# Nanobody variants against a BlaI/MecI/CopY family transcriptional regulator

Target, the regulator from Enterococcus sp. HY326: MDRLTKRERQILEVFWRTNQPLSIADVIEQDPDLNKNTVAAVVKKLFVNNLLEIGGIGYNKTALTRQYLPTISEEQFIAQEMSQDSLSKLVTNFIDTTKDMESLNELEKQILERKKLIKKDRN

Starting nanobody, numbered sequentially along the chain: QVQLVESGGGSVQAGGSLRLSCAASGQTLSTNLVGWFRQAPGKEREGVAALIAAYRITYYADSVKGRFTVSLDNAKNTVYLQMNSLKPEDTALYYCAASERARRNQLSPSVYEYWGQGTQVTVSA

The predicted pose of the binder on its target:
């Protein structure tokens, strides 16, 4: 109950990758190795356990089809599993190895905004 | 129907700790979204911490990260808020809340269906 199974993680990762409302059919299209019954069972479990929410309603031919969104981001989920020291090391390694200037600029922006918030709280 | 009863509030000096409890009856919290909120006089109710109970996934407001910890005891059907390193600005009426359905923005009061009466926390300088 406290941990995602491999299959649950696999399906939730489809939702995190797309970050758009997805139906069960959409999930299967994204990962053809998954069969429909498995996806339906896992999506139901994730929804009942509040890792998915209803993100929309669409049509599949003549029937209304639920579309889902994750309630938690991938980075927030991974951060739950890591110590602060391990998380700090992971961030440092990403900064040291990335060649993507846009990613570095976005990180810098978010760091600056966070520092402003901390100074405002004056603790 | 879920009924929530908070306890554990009180007065403490800055730097101190308190542990709030929220006992639930009428329904188990084991699959619920559970949250802690607070309201200081003259301010709007704000989210403090939230827990997606089935997977013990937590959210915290930036102002309390590293200081507050939310947890659930399924056997007692009770959610806790451990508050460490308390500051005067933590002074507020603290509410426990629950919802059978989670949505994004787990720290928004509008997501929650059931509310307790609140317990007062006062942190003196």
């Amino acid at each position: 109950m406290d941990r995602l199974t491999k299959r649950e993680r696999q399906i939730l990762e489809v939702f995190w990758r797309t970050n758009q409302p997805l139906s069960i059919a959409d999930v299967i299209e994204q990962d053809p190795d998954l069969n429909k019954n498995t996806v339906a069972a896992v999506v139901k479990k994730l929804f009942v356990n509040n890792l998915l929410e209803i993100g929309g309603i669409g049509y599949n031919k003549t029937a209304l089809t639920r579309q889902y969104l994750p309630t938690i981001s991938e980075e927030q989920f991974i951060a739950q599993e890591m110590s602060q020291d391990s998380l700090s090391k992971l961030v440092t390694n990403f900064i040291d190895t990335t060649k993507d200037m846009e990613s570095l600029n976005e990180l810098e922006k978010q760091i600056l905004e966070r520092k402003k918030l901390i100074k405002k709280d004056r603790n | 129907q879920v009924q929530l009863v908070e306890s554990g509030g009180g007065s403490v000096q800055a730097g101190g700790s308190l542990r709030l409890s929220c006992a639930a009856s009428g329904q188990t919290l084991s699959t619920n979204l559970v949250g802690w909120f607070r309201q200081a006089p003259g301010k709007e109710r704000e989210g403090v911490a939230a827990l997606i109970a089935a997977y013990r996934i937590t959210y915290y407001a930036d102002s309390v990260k590293g200081r507050f910890t939310v947890s659930l005891d399924n056997a007692k059907n009770t959610v806790y808020l451990q508050m460490n390193s308390l500051k005067p600005e933590d002074t507020a009426l603290y509410y426990c809340a629950a919802s059978e359905r989670a949505r994004r923005n787990q720290l928004s009061p509008s997501v929650y269906e059931y509310w307790g009466q609140g317990t007062q926390v006062t942190v003196s300088a």

All structures and changes in binding described here came from computation, not measurement.

## T31P, I57R and S99K

This variant, spanning all three CDRs, ranked lower than the starting nanobody, which remained the incumbent. Proline stiffens a backbone, and arginine and lysine add positive charge. Neither design had a reliable pose on the target, so contacts could not explain the decline.

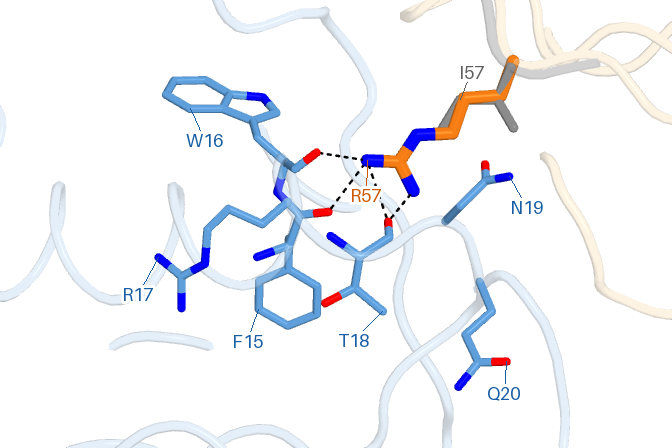
Binder replacement I57R near target W16, R17 and N19, with the old binder overlaid on the new pose; in the close-ups, old side chains are gray, new ones orange and target residues blue. Throughout, dashed lines are the polar contacts of just the one model drawn; the text counts only contacts that most of the models share.

## Y55T, R103L and Q106N

The predicted effect of these replacements was negative. They removed an aromatic ring from CDR2 and a charge from CDR3, and shortened a CDR3 amide side chain. The nanobody's placement stayed uncertain.

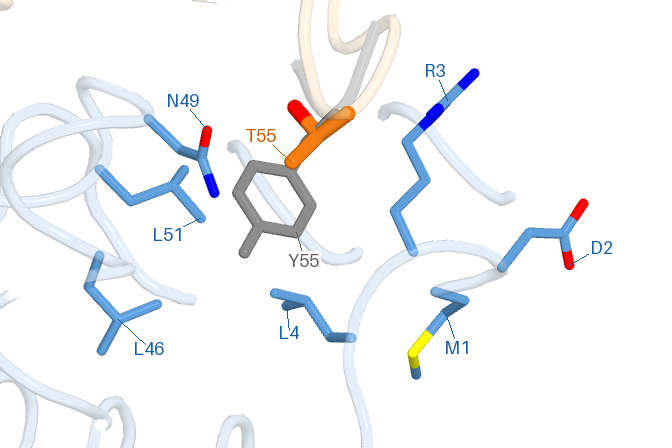
Binder Y55T beside target M1, L4 and L51.

## Y55F and S99T

Together, Y55F and S99T were predicted to be damaging. Both were conservative, one deleting a hydroxyl and the other adding a methyl group, and no dependable pose emerged to show why they fared worse.

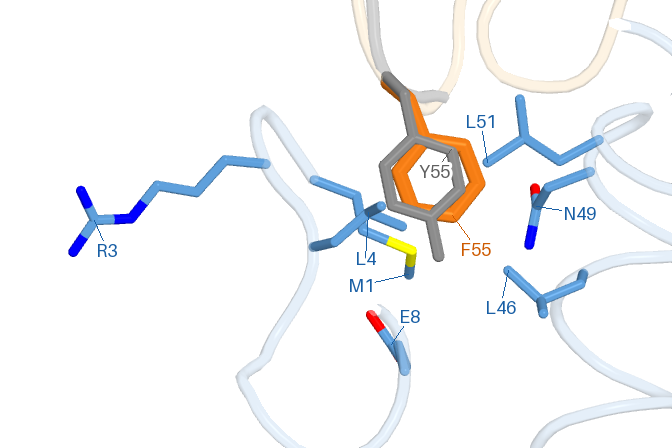
Binder Y55F near target M1, L4, L46 and L51.

## I52L and A102P

This pair was predicted to bind worse than the incumbent. Leucine moved a branch point in CDR2, while proline removed a backbone hydrogen-bond donor from CDR3. With the docking unresolved, neither could be singled out.

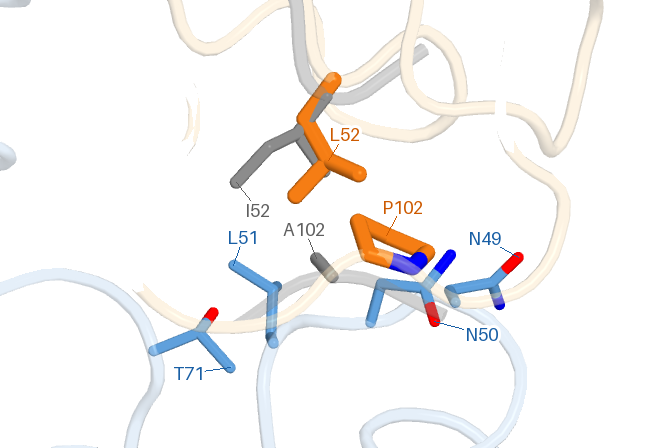
Binder I52L and A102P with target N49, N50, L51 and T71.

## Y55W

Tryptophan at binder position 55 ranked lower than tyrosine. As the only replacement, it accounted for the decline, although the model was too uncertain to show what the larger ring touched.

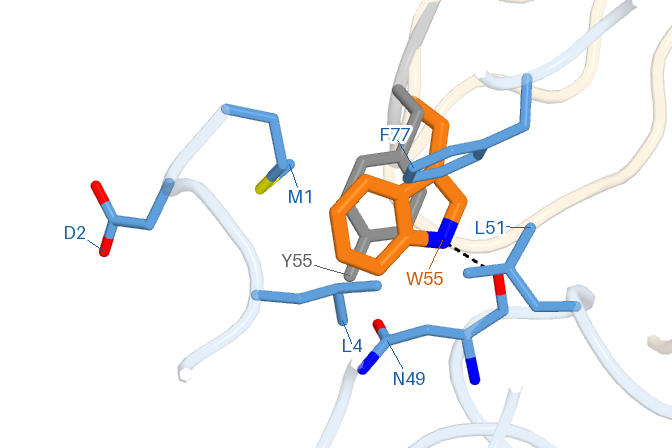
Binder Y55W near target M1, L4, L51 and F77, with the old binder overlaid on the new pose.

## Y55N

Y55N had a negative predicted effect. A small polar amide was thus a poorer choice than the original ring, though no trustworthy contacts were available to say why.

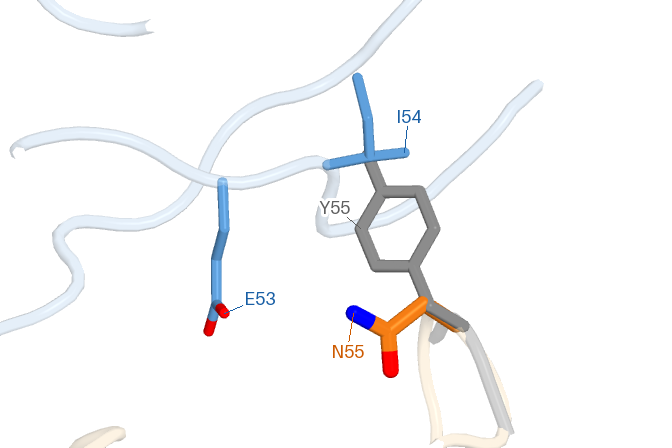
Binder Y55N near target E53 and I54, with the old binder overlaid on the new pose.

## Y55G and Y59N

This variant was predicted to be tolerated, ranking about level with the incumbent, and was not kept. Giving up both CDR2 rings made little net difference, but neither design docked convincingly, so this said little about what a bound nanobody would need.

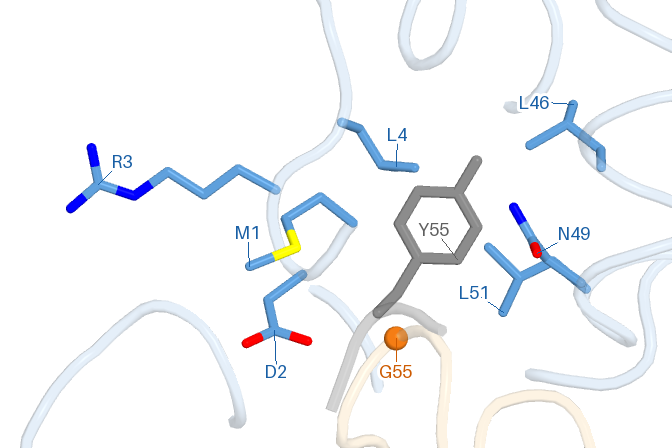
Binder Y55G near target M1, L4 and L51.

## R56E

Reversing the charge at binder position 56 was predicted to be damaging. An electrostatic cause was possible, but without a credible pose no target partner could be identified.

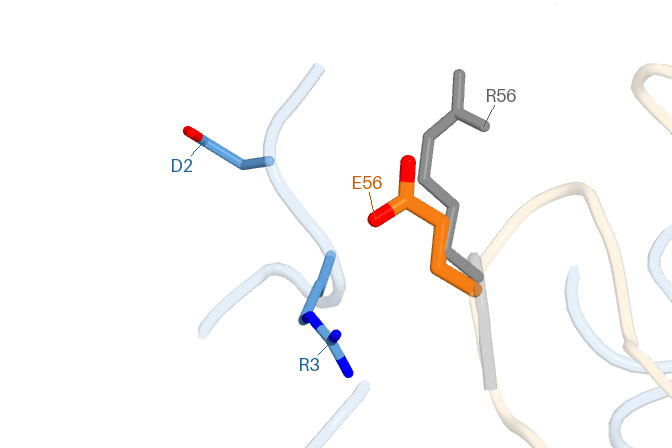
Binder R56E beside target D2 and R3.

## T31E and Y55I

With T31E and Y55I, the nanobody ranked lower. An acid in CDR1 and a β-branched hydrophobe in CDR2 left the binding site undefined, and their effects could not be separated.

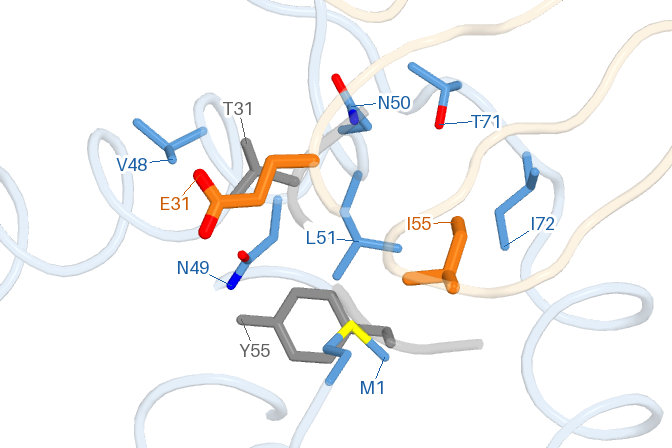
Binder Y55I and T31E with target M1, N49, N50 and L51.

## N32K, I52L and Y55R

This combination was predicted to bind worse, so the starting sequence remained the incumbent. It added positive charge to CDR1 and CDR2 without yielding a pose firm enough to interpret.

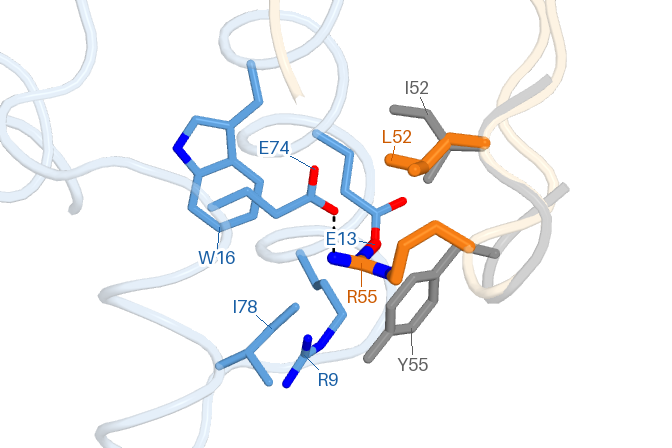
Binder Y55R and I52L with target E13, W16 and E74, with the old binder overlaid on the new pose.

## Y55L and Q106K

The modelled interface improved with Y55L and Q106K, and this variant became the incumbent. A defined pose now appeared. Binder L55, in CDR2, packed against the target's N-terminal M1, D2, R3 and L4, along with loop residue L51 and helical F77, and its backbone hydrogen-bonded to that of M1. In CDR3, the side chain of binder K106 hydrogen-bonded to the backbone of target T71.

Leucine plausibly suited this largely hydrophobic patch in both shape and chemistry, while lysine offered a long, flexible donor for a backbone carbonyl. Because they arrived together, neither could take sole credit.

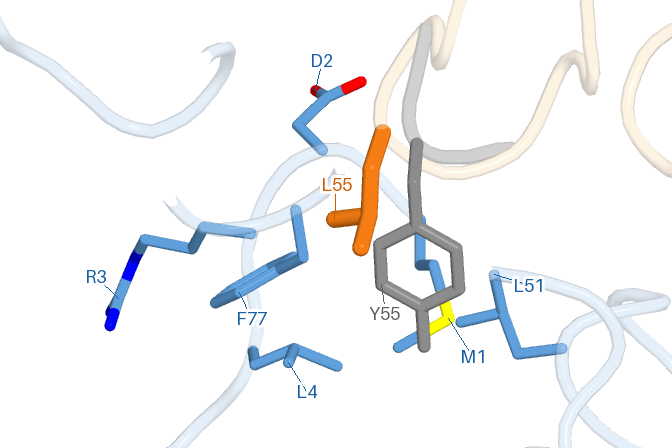
Binder Y55L among target M1, L4, L51 and F77, with the old binder overlaid on the new pose.

## N32W

N32W was predicted to be advantageous and was carried forward. This CDR1 position only grazed target N50, whether it held asparagine or tryptophan, so local contacts did not explain the gain. Elsewhere, binder framework residue K87 gained packing and a salt bridge with target D121. The bulky ring may have acted indirectly, by altering the loop or the nanobody's seating.

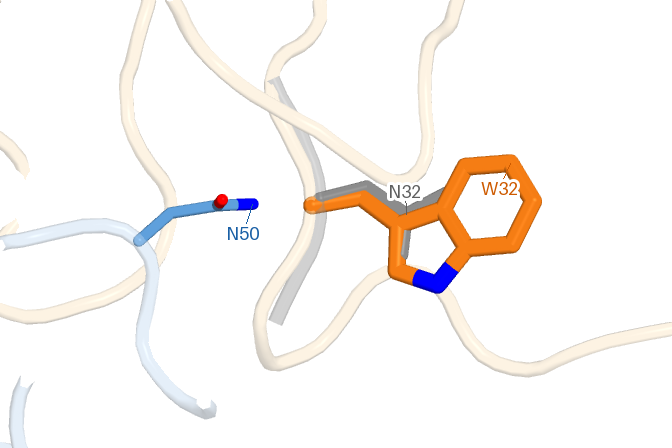
Binder N32W near target N50, with the old binder overlaid on the new pose.

## A54I, L55H and I57L

The modelled interface deteriorated sharply with these CDR2 replacements, and they were discarded. Binder A54 had packed against target M1, N49 and L51, whereas isoleucine kept only N49. Histidine at 55 retained L51 and hydrogen-bonded to the backbone of target D2, but lost leucine's backbone bond to M1 and its packing on M1, R3, L4 and F77. Leucine at 57 stayed on target I72 and exchanged Q76 for F77 and Q80.

The binder also lost its contacts from T31 to target N49, R56 to Q80 and K87 to D121. New ones, from binder G66 to target R114, R67 to L117 and R101 to V48, evidently did not compensate. Extra bulk at 54 and a polar ring at 55 may have dislodged the loop from the hydrophobic patch.

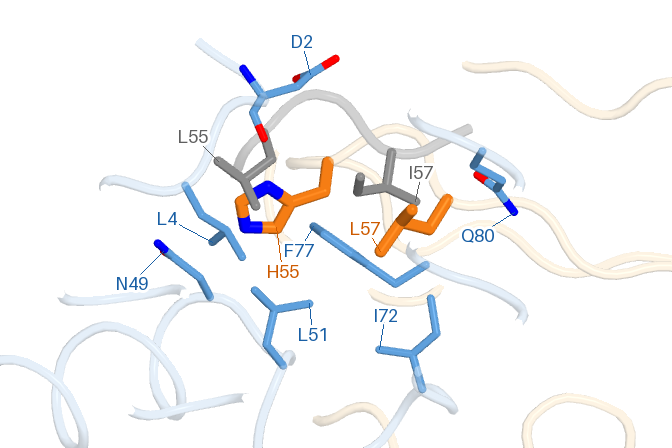
Binder L55H and I57L with target D2, L51, I72, F77 and Q80.

## S99A, L107F and S108P

This CDR3 variant ranked higher and became the incumbent. None of these positions touched the target consistently, before or after, but the backbone of binder R104 gained a hydrogen bond to E53 on a target strand. Proline's rigidity or changed packing within the nanobody may have helped shape CDR3, though the individual contributions were unknown.

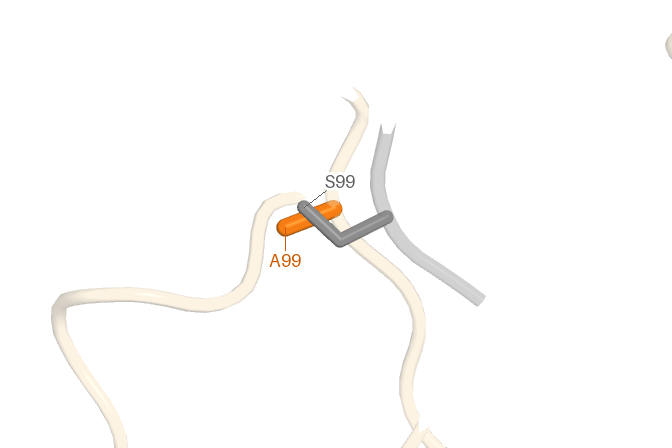
Binder S99A, with no target residue close enough to be drawn.

## L55V and R103Q

L55V with R103Q was predicted to bind worse and was not kept. Valine retained only target L51, losing leucine's packing on M1 through L4 and on F77; the backbone bond to M1 passed to binder A54. Glutamine at 103 packed on target E53, whereas arginine had only brushed E53 and T71.

Binder I57 gained packing on target Q80, and Y59 a hydrogen bond to Q76. However, A54 lost target L51, and the backbones of binder R56 and T58 lost their bonds to Q80 and Q76, respectively. Valine was probably too short to fill the patch, although R103Q may also have contributed.

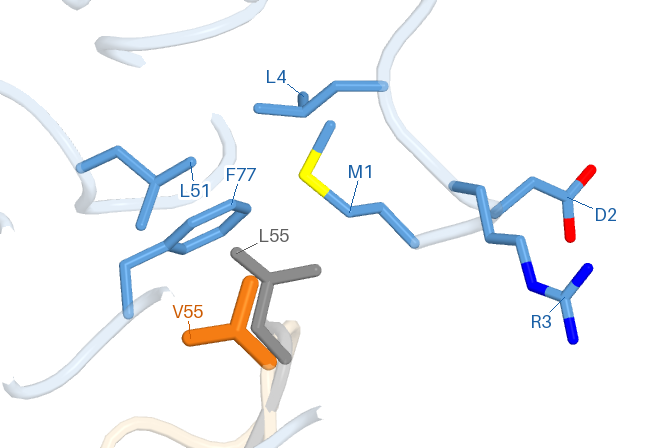
Binder L55V with target M1, L4, L51 and F77.

## The resulting design

The best design carried N32W, Y55L, S99A, Q106K, L107F and S108P. It ranked far higher than the start, with a moderately confident predicted interface.

Its sequence: QVQLVESGGGSVQAGGSLRLSCAASGQTLSTWLVGWFRQAPGKEREGVAALIAALRITYYADSVKGRFTVSLDNAKNTVYLQMNSLKPEDTALYYCAAAERARRNKFPPSVYEYWGQGTQVTVSA

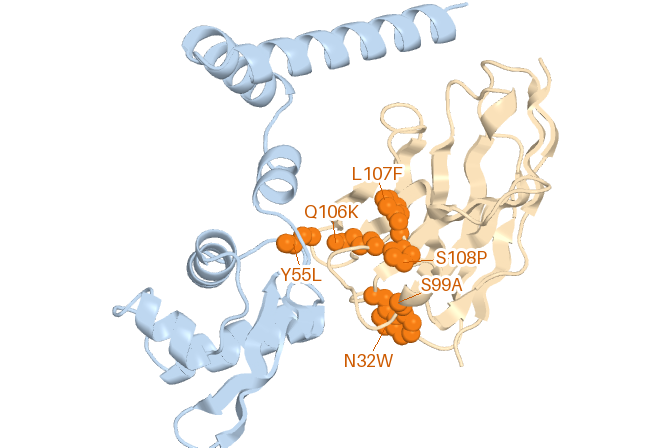
The whole final complex, with the target pale blue, the binder pale orange and side chains differing from the start as orange spheres.

## What the predictions favor

In CDR2, the predictions favored leucine at 55, reaching the target's N terminus, L51 and F77, beside a small A54 against target M1, N49 and L51. Binder I57 and Y59 supplied packing on target I72 and Q76, while R56 and T58 hydrogen-bonded to the helix bearing Q76 and Q80, largely through their backbones.

The rest of the modelled interface was more polar. Target N50 hydrogen-bonded to the backbones of binder T31, E100 and A102 and to the side chain of R101. Long donors at binder R101, R104 and K106 reached the target backbone at F47, P70 and T71, respectively. Binder W32 and the combination of A99, F107 and P108 were favored despite little or no direct contact.

The predictions argued against tryptophan or asparagine at 55 and glutamate at 56, each tested alone in the poorly docked starting design. With less certainty about the individual replacements, they also disfavored crowding position 54 or putting a shorter or more polar side chain in place of L55.